Student: What is the target?

Tutor: A transcription factor domain-containing protein from Penicillium, possibly just one domain of it.

Student: Here are the sequences, the binder being a 78-residue minibinder.

Target: MESDSQSSSLLEKRDRSSFYAPREVPLMVQSMIVIGLWASGEQASQSAAKDLHNKLDAAIREQTEKWDASDYEVSSSCRWPLATFQAILLHIIFSCMVESQHNSDFELKVSVTPKTTELFAALVRSCRKLGLFYYPNILAQYRDTGDEALALLFIEETKRFNLSLYKLGRKLSLTSVGTHTLDWRVTTNDLQFPMPKGRILWDAATRSEWDRAVPVGSIGPELNETVENTWMSRSAELLEYI

Starting binder: MSEFLREFLSLAKKYIKSDDDDGGGDLAEIYKILRELLERSSDSDSDFFDYELVIDIVDSFIYRYKRRAETDKKKKKK

The predicted pose of the binder on its target:
Amino acid sequence: MESDSQSSSLLEKRDRSSFYAPREVPLMVQSMIVIGLWASGEQASQSAAKDLHNKLDAAIREQTEKWDASDYEVSSSCRWPLATFQAILLHIIFSCMVESQHNSDFELKVSVTPKTTELFAALVRSCRKLGLFYYPNILAQYRDTGDEALALLFIEETKRFNLSLYKLGRKLSLTSVGTHTLDWRVTTNDLQFPMPKGRILWDAATRSEWDRAVPVGSIGPELNETVENTWMSRSAELLEYI
Amino acid sequence: MSEFLREFLSLAKKYIKSDDDDGGGDLAEIYKILRELLERSSDSDSDFFDYELVIDIVDSFIYRYKRRAETDKKKKKK
Repeated sequence: MESDSQSSSLLEKRDRSSFYAPREVPLMVQSMIVIGLWASGEQASQSAAKDLHNKLDAAIREQTEKWDASDYEVSSSCRWPLATFQAILLHIIFSCMVESQHNSDFELKVSVTPKTTELFAALVRSCRKLGLFYYPNILAQYRDTGDEALALLFIEETKRFNLSLYKLGRKLSLTSVGTHTLDWRVTTNDLQFPMPKGRILWDAATRSEWDRAVPVGSIGPELNETVENTWMSRSAELLEYI
Repeated sequence: MSEFLREFLSLAKKYIKSDDDDGGGDLAEIYKILRELLERSSDSDSDFFDYELVIDIVDSFIYRYKRRAETDKKKKKK
């Protein structure tokens, strides 16, 4: 077996019931490259970042059938393309940043183009259609994962993505002057899941640390009335800290 | 600075060019350098470029990807 390229493909393909689709990782890396080039501060690198960003924008819009669920019946059999959604969100954040600097002069306080806000709205609608914001769906998405520790991490990752989506939407709502369709952003009423746990899950080095962080086998939050009382949509003070 | 950028691009190109057998090692290093670049370039003038927001997105992805790669190595008997 030459090269471990097939082993890396096996990583993704052995996980066809897994957390990531094969092409999600390259898009995420490319979005990270754009940000890194920009963060370097050098003019040539920032110009390259914009060039790469433009190519990614075309690719993202051309491949909507791979990530945009707004026109499909929700299919329950496939895992959510969360890494693709994360990459698109990073892409949108970069768009907003670049556009805000370009429009910071004497023009309107609107710093973001309709093209960018339409892409953001499409991402939100796809996530809402898939049910990403509703805790029972999040739990059900990973219920059959053979690795409880990984399933719990993915659940927390989903919560954190949803919060990031909410935070960007809130920022856009404060600066946008254009009209939006209903449900164009995540609102507090959408956040139907408990606050993400701290970094204990991310930093656990041993199984006993894992066991202390989150009880193994905790299933069915709709069967536990206290869980709904802990949803962010049900607690205004939790929203102050995000 | 440009040294960080050069290392970042080298690792990213290697990873994208179907260096898929690396698991999470190179990707974790790419993130480490990105985080250093972001921390040094923090810009208070941009309301949308929230470095903590970007880091939250990337950090959760990288950590989960590393744990996935470790799990797959344990299953490598097959």

Where does it sit?

Tutor: Its three helices lie on a mostly helical site. The target offers nonpolar side chains such as M32, I33, I35 and L90, alongside charged E157 and K171. All structures and binding effects here are computed, not measured. Each variant is compared with the parent sequence, the best design so far.

Student: What does S60K do? Binder S60, in helix 3, rests against target W202.

Tutor: By the model, this variant is far less likely to bind, and no reliable pose emerges. A long, charged lysine probably does not fit where serine does.

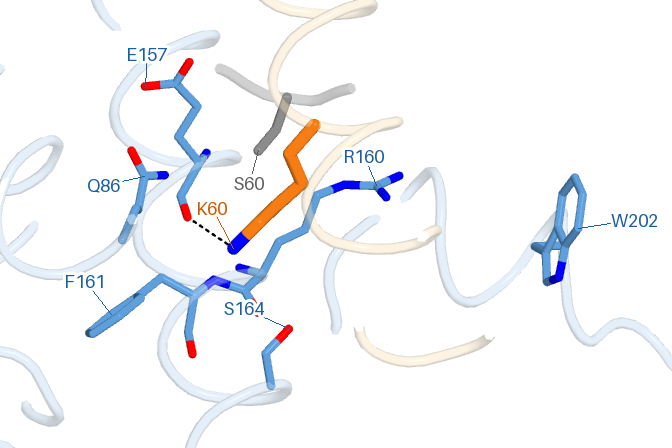
S60K near target E157, R160 and W202, with the old side chain gray, the new one orange and target residues blue. The close-ups each come from a single predicted structure, whose polar contacts are dashed; a bond that most other predictions lack is treated as absent in the text.

Student: And A69M, at a helix 3 position without a lasting target contact?

Tutor: The predicted chance of binding stays about level. Methionine finds no steady partner either.

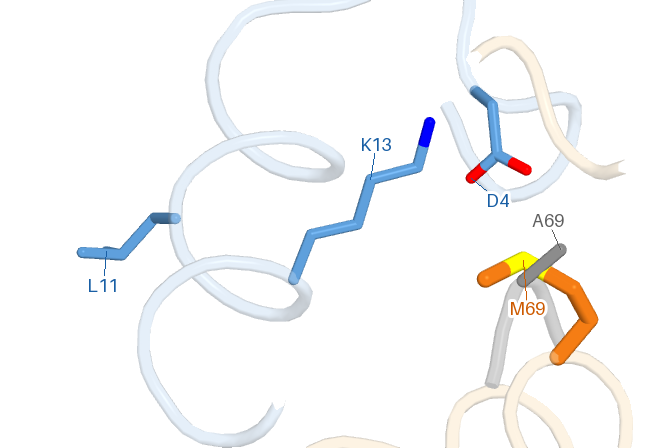
A69M with target D4, L11 and K13.

Student: T71K replaces a helix 3 threonine that hydrogen-bonds to target D147.

Tutor: Binding is about as likely as before, by the model. Lysine loses the bond and settles on nothing else, so that bond seems dispensable.

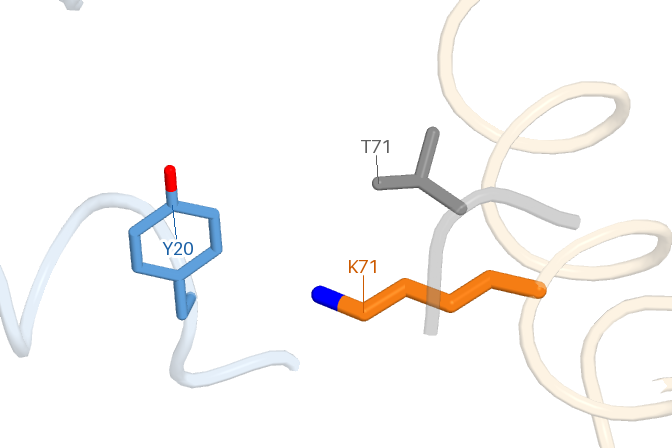
T71K with target Y20, the old binder laid onto the new pose.

Student: What about D20G, in a loop? The aspartate has no steady hold on the target.

Tutor: The model sees little difference. Glycine has none either, although binder R67 gains a salt bridge to target D147.

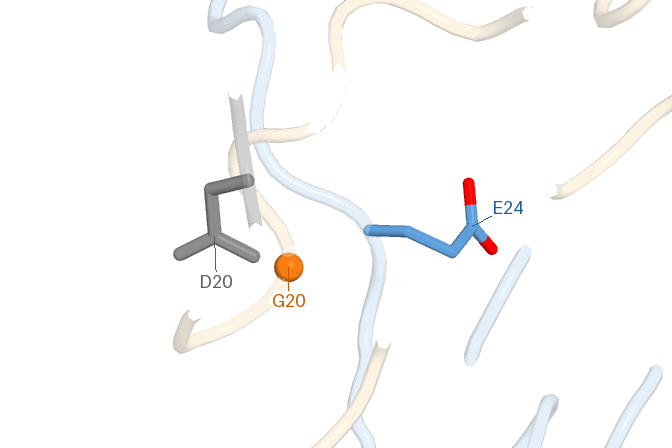
D20G with target E24, the old binder laid onto the new pose.

Student: Take L5M/F48M/I57P. L5 in helix 1 touches target L37 and S40, loop residue F48 nestles among target residues including C96, L168 and L172, and I57 in helix 3 meets target Q86, L89, L90 and S164.

Tutor: The model rates this variant less likely to bind. Binder M5 keeps the same partners, but M48 reaches only target C96 and V110, and P57 only Q86. Lost nonpolar packing and proline's tendency to disrupt helices are plausible causes, though no substitution is isolated.

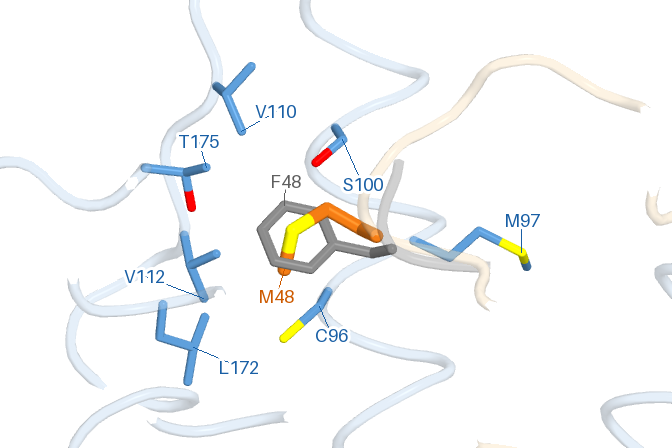
F48M with target C96, V110, V112 and L172.

Student: D21E lengthens a loop aspartate that lacks a regular target partner.

Tutor: Predicted binding hardly moves. Glutamate forms a salt bridge with target R16, but pairing charges from a flexible loop may bring little net gain.

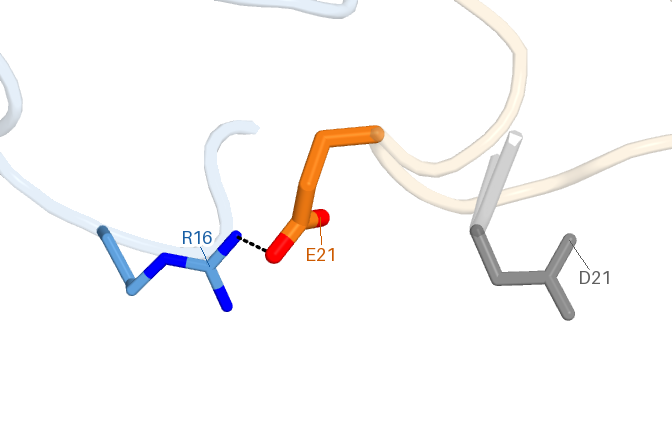
D21E with target R16, the old binder laid onto the new pose.

Student: How about L53K/R64Y/R67K in helix 3? L53 lies against target I93, S164 and K167. R64 touches target F154 and forms a salt bridge with E157, while R67 leans on target L153 and W210.

Tutor: Binding becomes far less likely, by the model, with no dependable pose. Putting lysine beside target I93 and K167 could be costly, as could removing the salt bridge, but the effects cannot be separated.

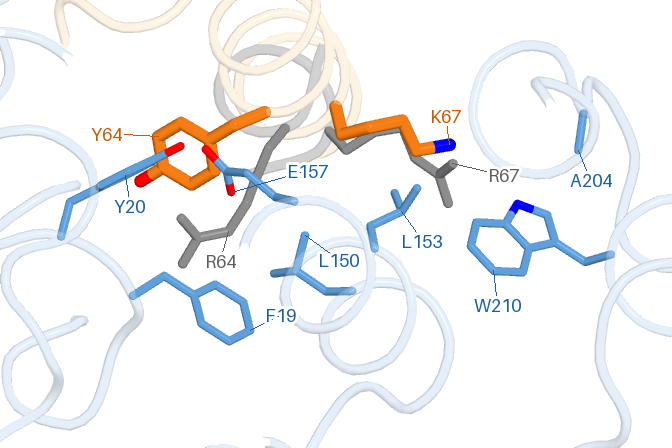
R64Y/R67K with target L153, E157 and W210, the variant laid onto the parent's pose.

Student: And R64E alone, at that arginine paired with target E157?

Tutor: The model makes it much less likely to bind and cannot place it confidently. Glutamate would face another negative charge. Both variants lacking this arginine fare badly, suggesting that the salt bridge matters.

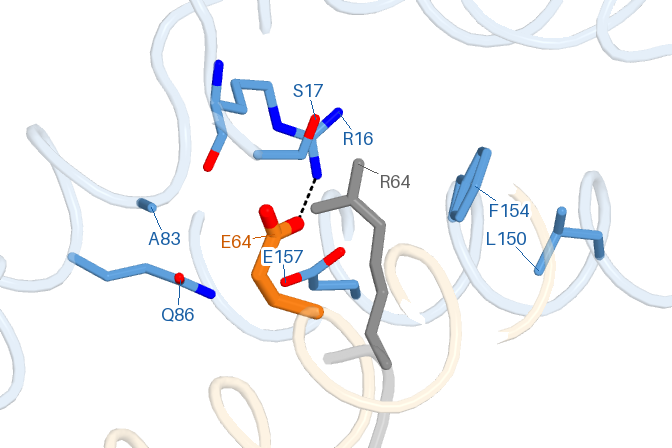
R64E with target F154 and E157.

Student: A12V enlarges a helix 1 alanine that touches target I33.

Tutor: This one is far more likely to bind, by the model, and becomes the parent sequence. Valine still meets I33, perhaps filling the space better. The pose also shifts: binder Y31 gains a hydrogen bond to target E24 and packing on M32, while binder L38 leaves target I35. The benefit may therefore extend beyond the valine itself.

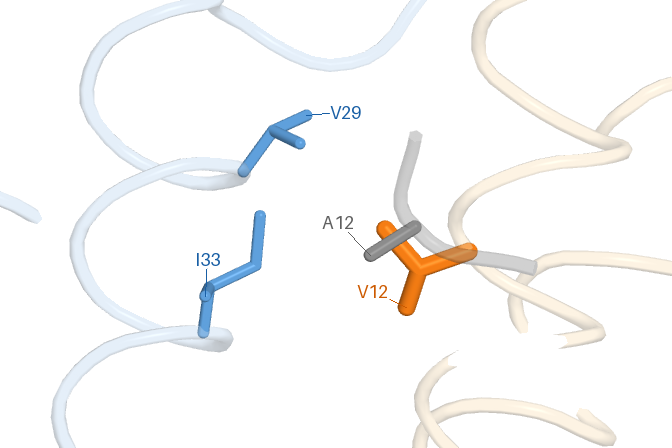
A12V with target V29 and I33.

Student: Consider S18D/Y31R/Y63E. Loop residue S18 makes a backbone hydrogen bond to target R23, Y31 in helix 2 touches target E24 and M32, and Y63 in helix 3 lies on target L153, L201 and W202.

Tutor: The modelled likelihood of binding falls sharply, and the pose is uncertain. Trading aromatic rings for charges beside nonpolar surfaces may be responsible, but this variant cannot single out a cause.

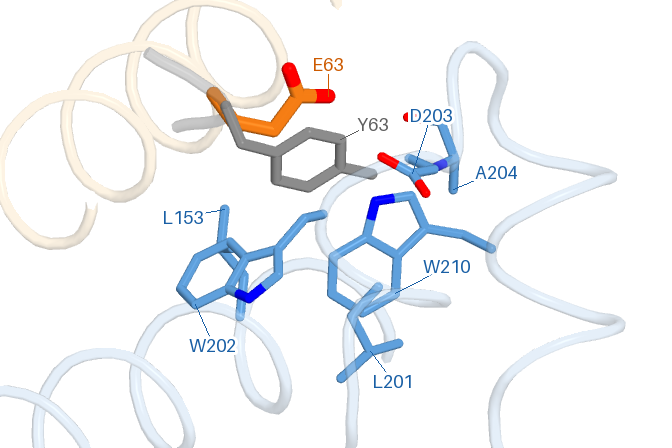
Y63E with target L153, L201 and W202, the variant laid onto the parent's pose.

Student: What of V54I/Y63Q/D72E, all in helix 3? V54 contacts target I35 and L90, Y63 has the partners just named, and D72 has no steady one.

Tutor: The model finds it more likely to bind, so all three substitutions enter the parent sequence. Binder I54 additionally reaches target I93, and binder L38 regains target I35. Binder Q63 only grazes target L153, and E72 stays unengaged. Fuller nonpolar packing is a reasonable guess, although the credit cannot be divided.

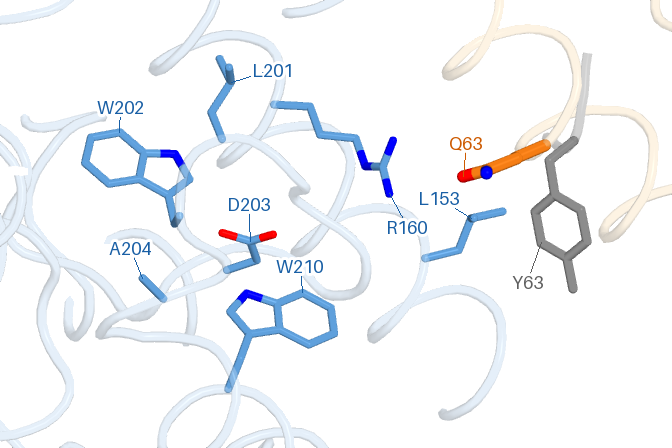
Y63Q with target L153, L201 and W202.

Student: M1E alters the binder's first residue, which touches target E42 and bonds to it through the backbone.

Tutor: It is about equally likely to bind, by the model. Glutamate drops those contacts, suggesting that this tip contributes little.

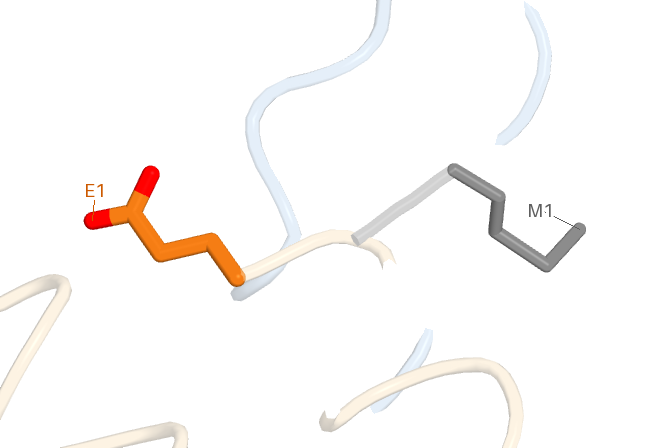
M1E, the old binder laid onto the new pose, with no target residue close enough to draw.

Student: I30V shortens a helix 2 isoleucine resting on target M32.

Tutor: By the model, binding is much less likely. Valine scarcely reaches M32, binder F8 loses it too, and binder Y31 loses its bond to target E24. Isoleucine's extra carbon may support this whole cluster, though with contacts gained elsewhere, the size of the drop is not fully explained.

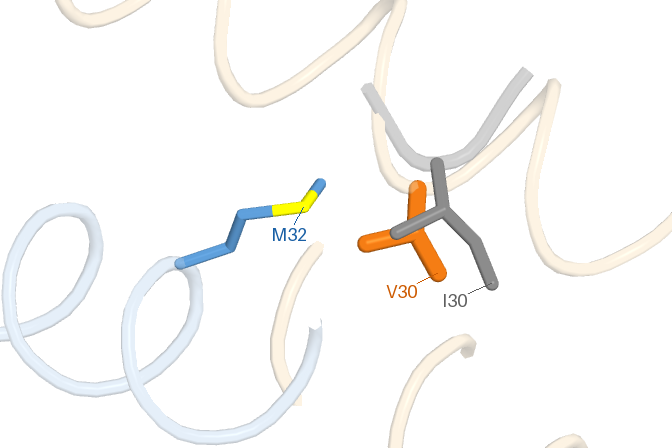
I30V with target M32.

Student: And F8W? This helix 1 ring covers target M32, I33 and G36.

Tutor: The prediction is essentially unchanged. Tryptophan covers the same residues, so either ring appears to serve.

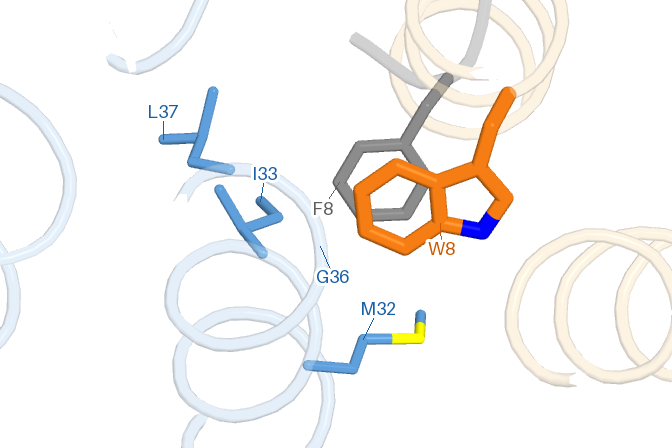
F8W with target M32, I33, G36 and L37.

Student: F61K swaps out a helix 3 phenylalanine that contacts target M28 and Q86.

Tutor: The variant is more likely to bind, by the model, and is the new parent sequence. Lysine still lies along M28, while adding a salt bridge to target E24 and a hydrogen bond to Q86. Its carbon chain and charged tip seem to suit this mixed surface. Binder Q63 and K66 also gain bonds to the target backbone.

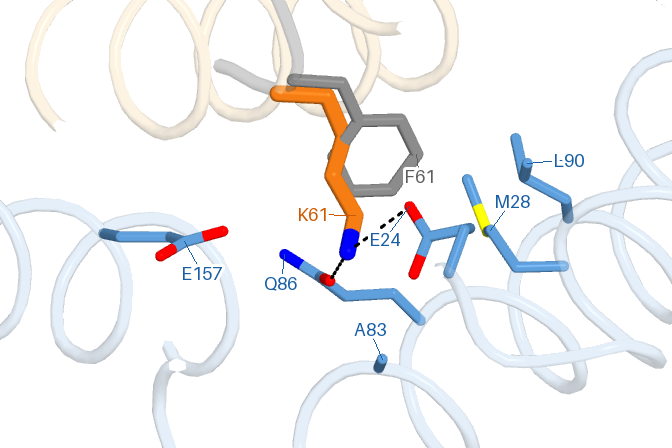
F61K with target E24, M28 and Q86.

Student: What about Y31R by itself? The tyrosine now bonds to target E24 and lies against M28 and M32.

Tutor: The model judges it far less likely to bind and offers no trustworthy pose. Arginine could in principle pair with E24, but probably cannot replace the ring against the methionines. This substitution may also account for the S18D/Y31R/Y63E result.

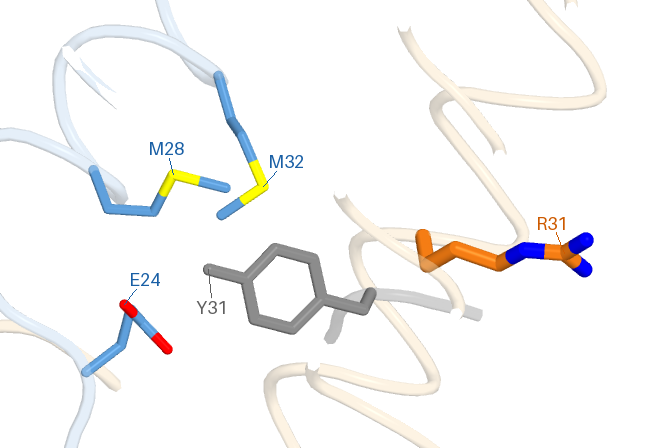
Y31R with target E24, M28 and M32.

Student: Then R67Y, in helix 3. The arginine touches target L153 and W210 and bonds to the backbone of A204 and T206.

Tutor: Modelled binding is about the same, so the substitution is not kept. Tyrosine bonds to target D147 and settles against A149, L150 and L153, apparently exchanging one useful set of contacts for another.

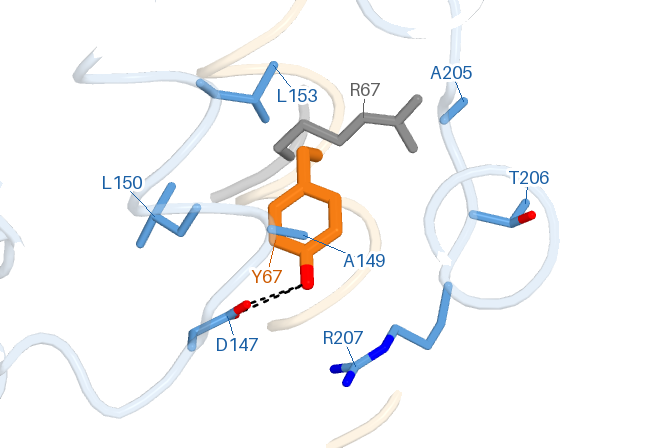
R67Y with target D147, A149, L150 and L153.

Student: Which design is best overall?

Tutor: The one carrying A12V/V54I/F61K/Y63Q/D72E. By the model it is far more likely to bind than the starting binder, and its interface is confidently predicted.

Final binder: MSEFLREFLSLVKKYIKSDDDDGGGDLAEIYKILRELLERSSDSDSDFFDYELIIDIVDSKIQRYKRRAETEKKKKKK

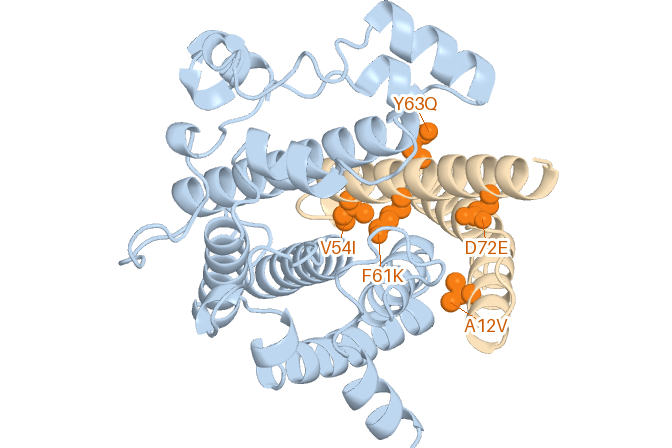
The final complex, with the target pale blue, the binder pale orange and side chains that differ from the start as orange spheres.

Student: So what does this target want from a binder?

Tutor: The predictions favor close nonpolar packing around target M32 and I33: valine at binder position 12, isoleucine at 30, tyrosine at 31 and either phenylalanine or tryptophan at 8. They also favor keeping binder F48, L53, I54 and I57 against the nonpolar surface that includes target I35, L90 and I93, though that evidence comes from combined substitutions.

Positive charge is favored where it meets an acid, with binder K61 at target E24 and R64 at target E157. Binder position 60 seems to need a small side chain beside target W202. Position 67 accepts arginine or tyrosine, and the substitutions at 1, 20, 21, 69 and 71 matter little.

The predictions argue against lysine at binder position 60, glutamate at 64, arginine at 31, shortening I30 and, less certainly, proline within helix 3.